# Designing a Nanobody Against a RelE/ParE Family Toxin

The target is a type II toxin-antitoxin system RelE/ParE family toxin from Streptomycetaceae, possibly a single domain of it.

Target sequence: MYALKYDATIAAVWDSLPPSVSARLSDVLASACTDPFTVTVPYGEDDGIMRMLVLDEVLVVIYLGHQTKTLHIYQIDYLG

Starting nanobody, numbered sequentially from its first residue: EVQLVESGGGLVQAGGSLRLSCVASGIRIGIRNMAWYRQPPGNERDWVATIYLVETDYADSVKGRFTVSRDNAKNTLYLQMNSLEPEDTATYYCWDEIKDIWGQGTLVTVSS

Backbone model:
């Protein structure tokens, strides 16, 4: 189980997402925190650390701290 | 701007149940760390529970009786309170960690 981490810049982007997008992304992020490798794909080289969540309207780049058991949101790109 | 508005408080007999609501505006609560606190009359504000994305922590005094949940579509945080005791009498507040904001509170009175 990974703890979700993000800064105020990410929070501001999150708060600007359409409600339906943020609701769906919340569910996928919860799944990623439970089992990050099942619902994410590598971002760049497959180092087990930098990963992506890809949905129709949004792409989220995360990084994993395996020793701290943390999942950090690095970037949110809203494509819609 | 960002607001949290609690509701659902009232008078209930010991052993009863209530569900409190906290409607948020100006933020999307789905991933946020949020909490319920309570302030008994004449006392300091006490921590009740904190909800994280996938886990919820409870104060020992409420474990097994209280449940926190959220409805992301309604942008609403809930506190389900069962097996209420007179010691649960307090004004209940919801809180958002990042903005460090509180609602105005909703009063729960539990009579014996």
């Amino acid at each position: 189980m990974y703890a979700l981490k993000y800064d105020a810049t990410i929070a501001a982007v999150w708060d600007s997402l359409p409600p339906s997008v943020s609701a769906r992304l919340s569910d996928v992020l919860a799944s990623a925190c439970t089992d990050p490798f099942t619902v994410t794909v590598p971002y760049g080289e497959d180092d087990g650390i930098m990963r992506m969540l890809v949905l129709d309207e949004v792409l989220v780049v995360i990084y994993l701290g395996h020793q701290t058991k943390t999942l950090h949101i690095y970037q949110i790109d809203y494509l819609g | 701007e960002v607001q949290l508005v609690e509701s659902g408080g009232g008078l209930v007999q010991a052993g009863g149940s209530l569900r409190l609501s906290c409607v948020a505006s100006g933020i999307r609560i789905g991933i946020r760390n949020m909490a319920w606190y309570r302030q008994p009359p004449g006392n300091e504000r006490d921590w009740v529970a904190t909800i994280y994305l996938v886990e919820t922590d409870y104060a020992d005094s409420v474990k097994g009786r209280f449940t926190v949940s959220r409805d992301n579509a309604k942008n609403t945080l809930y506190l389900q309170m069962n097996s209420l005791e007179p010691e649960d009498t307090a004004t209940y507040y919801c809180w958002d960690e990042i903005k460090d904001i509180w609602g105005q509170g909703t009063l729960v009175t539990v009579s014996s």

Every structure and every binding outcome described here is computed, not measured in a laboratory.

## 1. I31L in CDR1

The first substitution, made in the starting design, replaces I31 with leucine. It underperforms the reference in silico, so the starting design remains the reference.

In the reference, I31 sits against the target's L4, Y6, W14 and S26, and its backbone hydrogen-bonds to Y6. With L31 the model settles on no trustworthy placement, so there are no new contacts to compare. Leucine is as greasy as isoleucine and the same size, so the likely issue is its different shape.

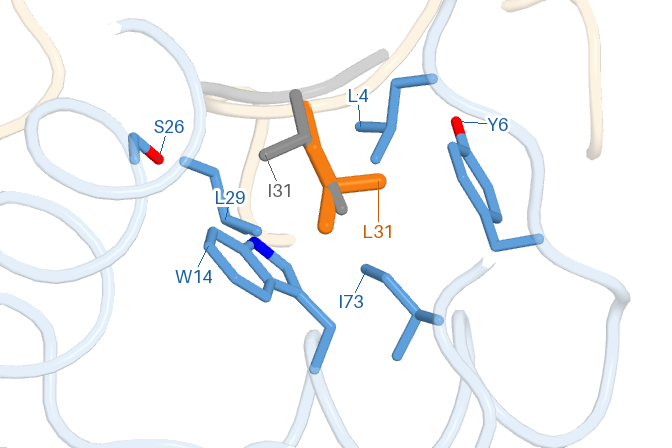
Close-up of I31L, with the old side chain in gray, the new one in orange, and target residues including L4, Y6, W14 and S26 in blue. In every panel, a dashed line is a polar contact in that particular model; the description keeps to bonds found in a majority of the models.

## 2. V54I in CDR2 with I98R and K99R in CDR3

This round makes three substitutions together: V54I, I98R and K99R. The set is predicted to improve binding and becomes the new reference.

V54 rests on the target's M1 and A30; the larger I54 keeps both and reaches C33 as well. I98 only packs against the target's Y6, whereas the side chain of R98 also hydrogen-bonds to the Y6 backbone. K99 has no lasting contact, and R99 does little more than brush D15. Elsewhere, the backbone of R28 gains a hydrogen bond to the target's W14. Extra greasy surface at 54 and a new polar contact at 98 may both help, but this round cannot divide the credit.

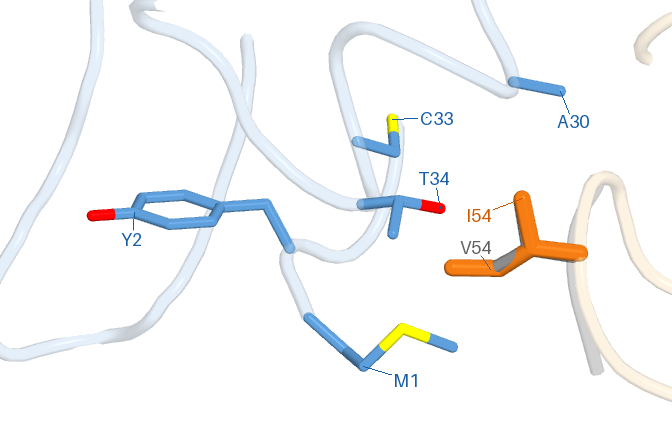
Close-up of V54I, with target residues M1, Y2, A30, C33 and T34.

## 3. R98S in CDR3

Here the newly placed R98 becomes serine. The substitution is expected to reduce affinity, and the reference stands.

R98 packs on the target's Y6 and hydrogen-bonds to its backbone; S98 has no lasting contact with the target at all. The neighboring R99 does pick up a salt bridge with the target's D15, yet the design still ranks lower. Serine is much shorter than arginine, so it probably cannot replace what R98 provides.

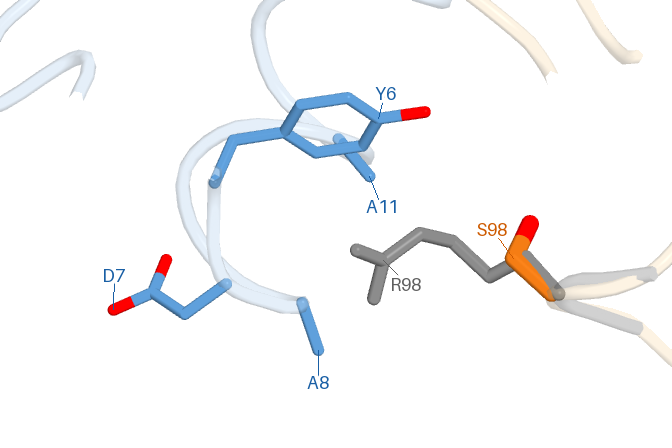
Close-up of R98S, with target residues Y6, D7, A8 and A11.

## 4. I27D and I31V in CDR1 with I54V in CDR2

Three substitutions arrive together again: I27D, I31V and I54V. The combination is computed to be strongly unfavorable, and the reference is unchanged.

In the reference, I27 packs on the target's D15, I31 on L4, Y6, W14 and S26, and I54 on M1, A30 and C33. The model of the triple variant gives no dependable pose, so its contacts can't be read. D27 would put a negative charge beside the negatively charged D15, a plausible source of trouble, while the two valines trim greasy surface. Which change matters most remains unknown.

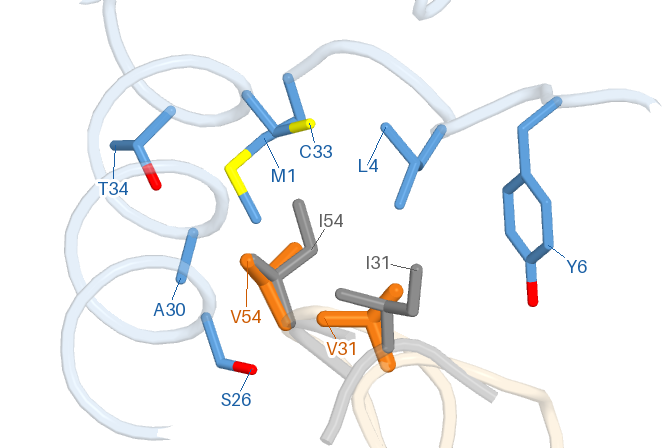
Close-up of I31V and I54V laid onto the earlier design's pose, with target residues including M1, L4, Y6, A30 and C33.

## 5. R32H in CDR1

This round replaces R32 with histidine. The substitution outperforms the reference in silico and is carried forward.

R32 forms a salt bridge with the target's D15, and H32 has a hydrogen bond to the same residue instead. Two other contacts appear: R99 now makes a salt bridge with D15, and the backbone of I31 hydrogen-bonds to the target's Y6. One reading is that the smaller histidine keeps a polar link to D15 while leaving room for R99 to supply the charge.

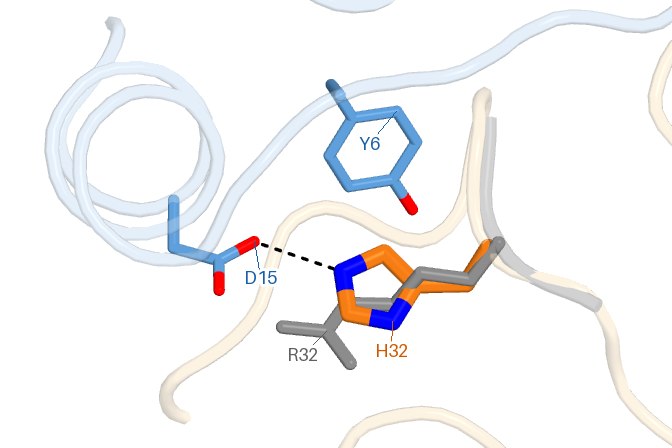
Close-up of R32H, with target residues Y6 and D15.

## 6. R28N in CDR1

The substitution is R28N, a long charged side chain exchanged for a short polar one. It is expected to enhance affinity, and N28 joins the reference.

R28 packs on the target's W14, D15, P19 and S22, and its side chain hydrogen-bonds to the backbone of L17. N28 gives up the contact with P19 but keeps the bond to L17, and its side chain adds hydrogen bonds to the W14 backbone and to S22. The backbone of residue 28 stays bonded to W14 and D15 throughout. A compact polar group seems to suit this polar surface better than a long one.

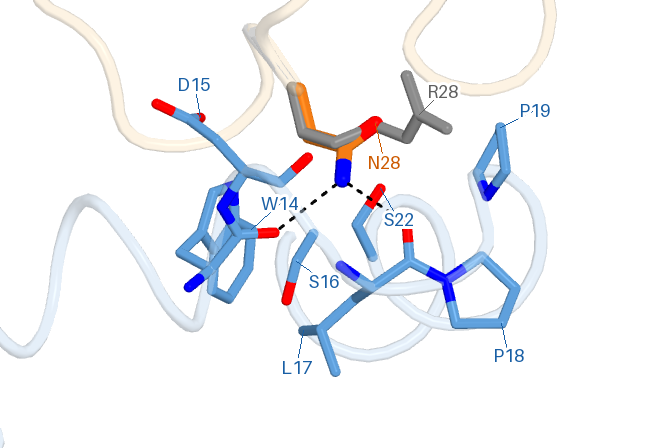
Close-up of R28N, with target residues including W14, D15, L17, P19 and S22.

## 7. D100K in CDR3

D100 becomes lysine, which reverses the charge at this position. The substitution is computed to be neutral, ranking about level with the reference, which keeps D100.

Neither D100 nor K100 has a steady contact with the target. The one recorded difference lies elsewhere: I54 no longer packs on the target's C33. The absence of contact at position 100 fits the lack of any clear effect.

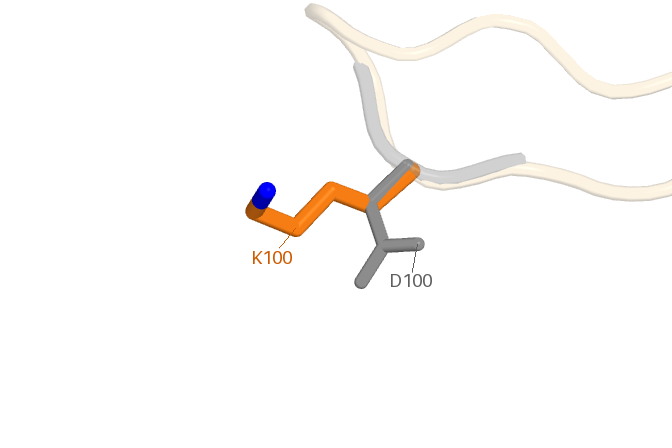
Close-up of D100K, where no target residue is close enough to be drawn.

## 8. I54T in CDR2

Position 54 changes alone this time, from isoleucine to threonine. The substitution is predicted to impair binding severely, so I54 stays.

I54 packs on the target's M1, A30 and C33. With T54 no reliable pose emerges, leaving only the lost chemistry to reason from. Threonine is smaller than isoleucine and carries a polar hydroxyl, which probably makes it a poor partner for this largely greasy patch.

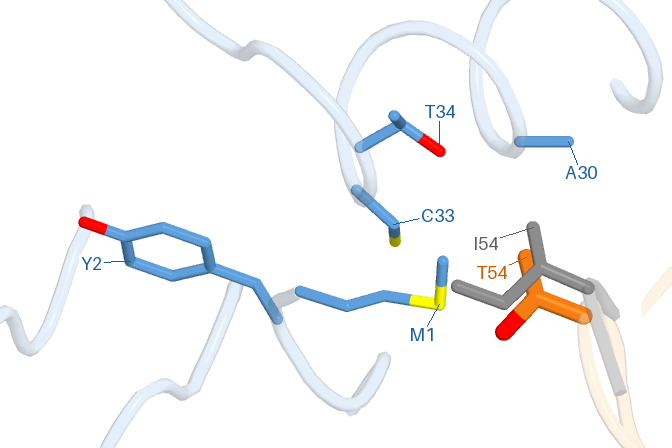
Close-up of I54T, with target residues M1, Y2, A30, C33 and T34.

## 9. N28G in CDR1

In this round N28 becomes glycine. It underperforms the reference by a wide margin in silico, and N28 is retained.

The side chain of N28 hydrogen-bonds to the target's S22 and to the backbones of W14 and L17, and also packs on W14, D15 and S22. Glycine has no side chain to do any of this, and the model finds no convincing pose for the variant. Losing those polar contacts is the likeliest explanation.

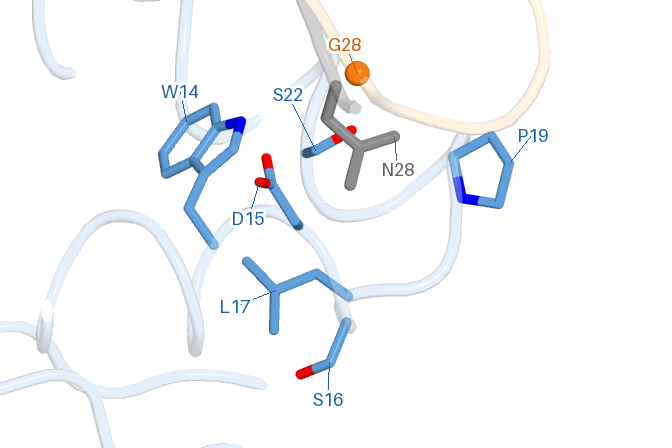
Close-up of N28G, with target residues including W14, D15, L17 and S22.

## 10. G26A and I31K in CDR1 with I54L in CDR2

The three substitutions here are G26A, I31K and I54L. Together they are computed to be highly unfavorable, and the reference holds.

G26 makes only marginal contact with the target's D15. I31 packs on L4, Y6 and W14 while its backbone hydrogen-bonds to Y6, and I54 covers M1, A30 and C33. The variant yields no pose worth interpreting. K31 would bring a positive charge to a mostly greasy site, which may well hurt, but the round doesn't separate it from A26 or L54.

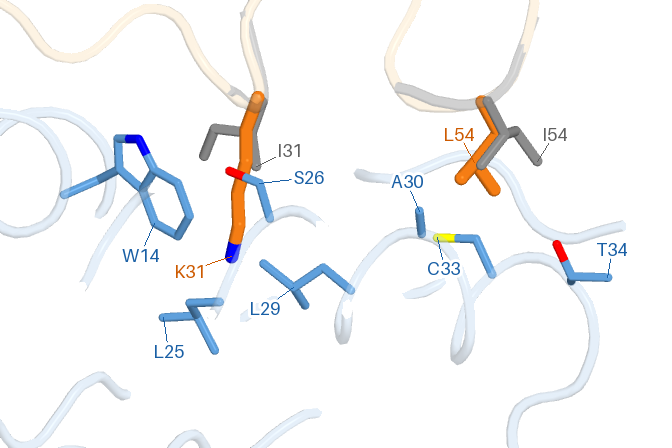
Close-up of I31K and I54L laid onto the earlier design's pose, with target residues including W14, S26, L29, A30 and C33.

## 11. R98F in CDR3

R98 is exchanged for phenylalanine, trading charge for an aromatic ring. The substitution is predicted to impair binding, and R98 remains in the reference.

F98 keeps the packing on the target's Y6 and A11 and adds A8. What disappears is the side-chain hydrogen bond from R98 to the Y6 backbone. Since phenylalanine cannot form that bond, its loss probably outweighs the extra greasy contact.

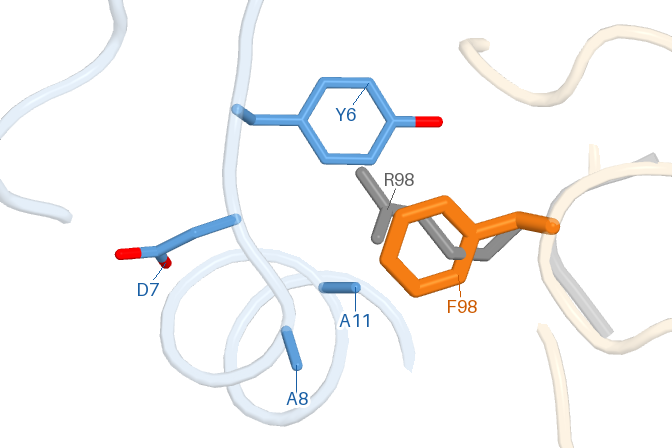
Close-up of R98F, with target residues Y6, D7, A8 and A11.

## 12. L53Y in CDR2

This substitution turns L53 into tyrosine. It is expected to reduce affinity sharply, so the reference keeps leucine.

L53 packs on the target's L4, L29 and A30. No credible pose is available for Y53, so its contacts are unknown. Tyrosine is bulkier than leucine and carries a polar hydroxyl, and either property could be a poor match for these greasy neighbors.

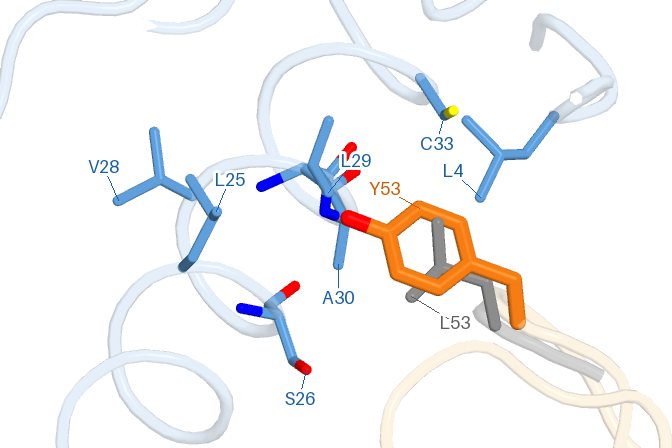
Close-up of L53Y laid onto the earlier design's pose, with target residues including L4, S26, L29, A30 and C33.

## 13. G26V in CDR1

G26 changes to valine, on its own this time. The substitution is computed to be unfavorable, and the reference still carries G26.

The contacts do not explain this result: both G26 and V26 graze the target's D15 and do nothing more. Valine's added bulk may disturb the loop itself, though that is only a guess.

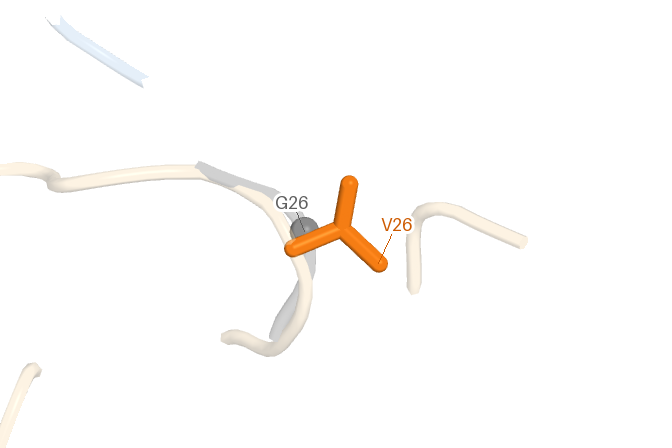
Close-up of G26V, where no target residue is close enough to be drawn.

## 14. H32Y in CDR1

H32 gives way to tyrosine. The variant falls far below the reference in silico, and H32 stays in place.

Taken alone, Y32 looks well connected: it keeps a hydrogen bond to the target's D15 and packs on Y6, W14 and D15. Its neighbors lose ground, however. N28 drops its hydrogen bond to S22, and both the I31 backbone and the R98 side chain lose theirs to Y6. The larger ring may crowd out these contacts, a reminder to judge a substitution by the whole interface.

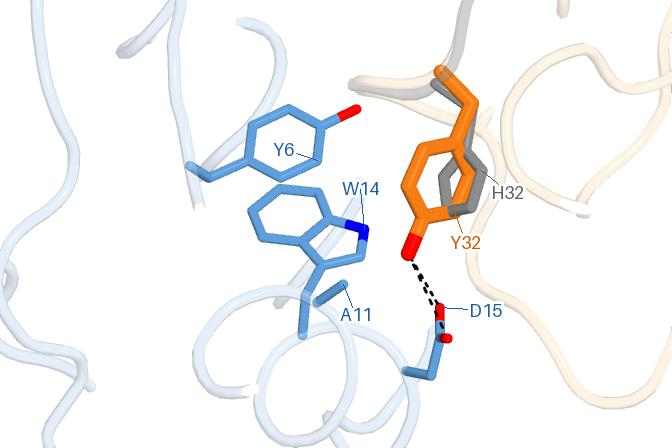
Close-up of H32Y, with target residues Y6, A11, W14 and D15.

## 15. Y52R in CDR2

The substitution is Y52R, which replaces an aromatic residue with a positively charged one. It is predicted to improve binding and becomes part of the reference.

Neither Y52 nor R52 has a steady contact with the target, so the contacts offer no explanation for the gain.

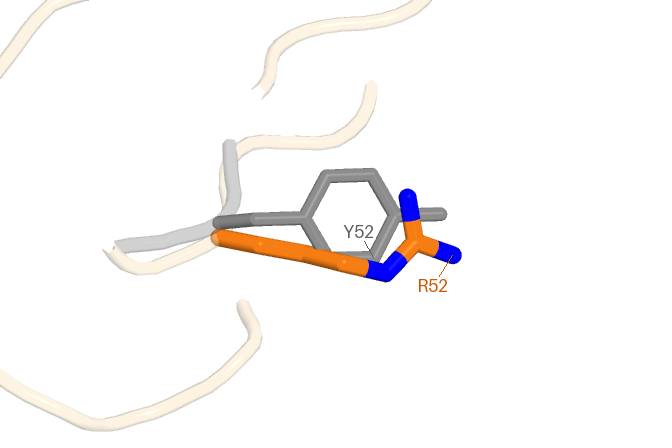
Close-up of Y52R, where no target residue is close enough to be drawn.

## 16. L53Y in CDR2, with R52 present

L53Y returns, now in a reference that contains R52. Once more it is predicted to impair binding severely, and the reference keeps L53.

This time there is a pose to examine. Y53 packs on the target's L4, L29, A30 and C33, just as L53 does, and its side chain adds hydrogen bonds to the backbones of S26, L29 and A30. N28, G30 and N72 gain hydrogen bonds too. Against this, I54 loses its packing on A30 and C33. The bulkier tyrosine may displace I54, but the contacts don't fully account for so large a drop.

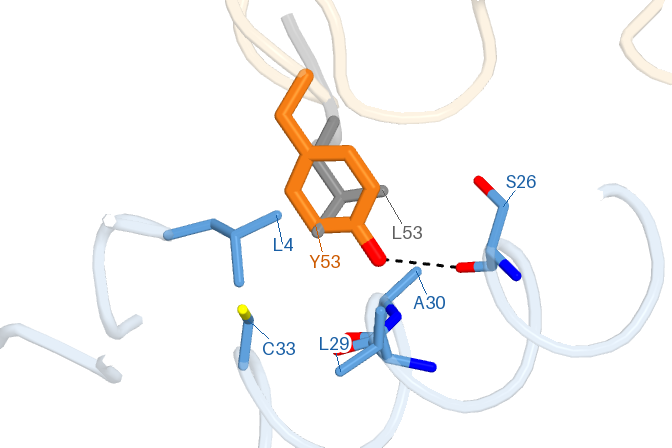
Close-up of L53Y, with target residues L4, S26, L29, A30 and C33.

## The best design

The best design is the reference from round 15. It carries R28N, R32H, Y52R, V54I, I98R and K99R, and it outperforms the starting nanobody by a large margin in silico.

Final sequence: EVQLVESGGGLVQAGGSLRLSCVASGINIGIHNMAWYRQPPGNERDWVATIRLIETDYADSVKGRFTVSRDNAKNTLYLQMNSLEPEDTATYYCWDERRDIWGQGTLVTVSS

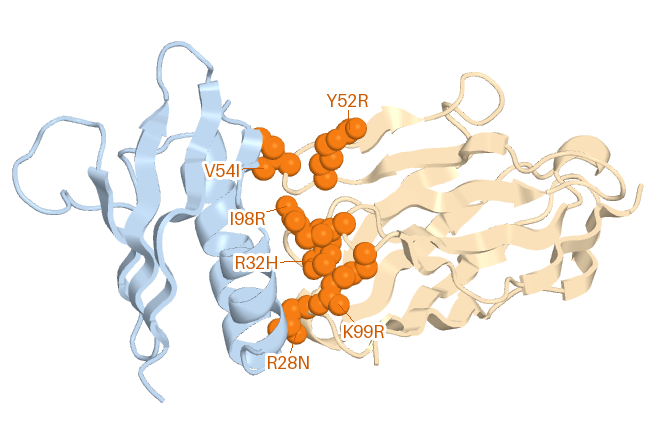
The whole final complex, with the target in pale blue, the binder in pale orange, and side chains that differ from the start as orange spheres.

## What this target wants from a binder

The predictions favor a greasy core flanked by polar contacts. In the binder, I31, L53 and I54 form that core against the target's M1, L4, Y6, W14, L29, A30 and C33. Shape matters as well as greasiness: leucine at 31 ranks lower, and tyrosine at 53 does badly twice. At 54, threonine is strongly disfavored. Valine and leucine there are tested only alongside other changes, so the case for isoleucine over them is weaker.

Around the core, position 28 favors a short polar side chain that can hydrogen-bond near W14, L17 and S22; arginine ranks lower and glycine far lower. Position 32 favors histidine, which reaches D15 without the apparent crowding of tyrosine. Position 98 favors arginine, whose hydrogen bond to the Y6 backbone is not replaced by serine or phenylalanine. R99 forms a salt bridge with D15 in the final model, but its own contribution is never isolated.

Some advice is more tentative. I27 packs on D15, and an acidic residue there looks risky, though it is tried only in a combination. Glycine is favored at 26 and arginine at 52, for reasons the contacts do not show. Position 100 appears tolerant.

The predictions advise against polar or oversized side chains in the greasy core, and against losing the hydrogen bonds around it. They also show that a new contact is no guarantee of a better design if its neighbors pay for it.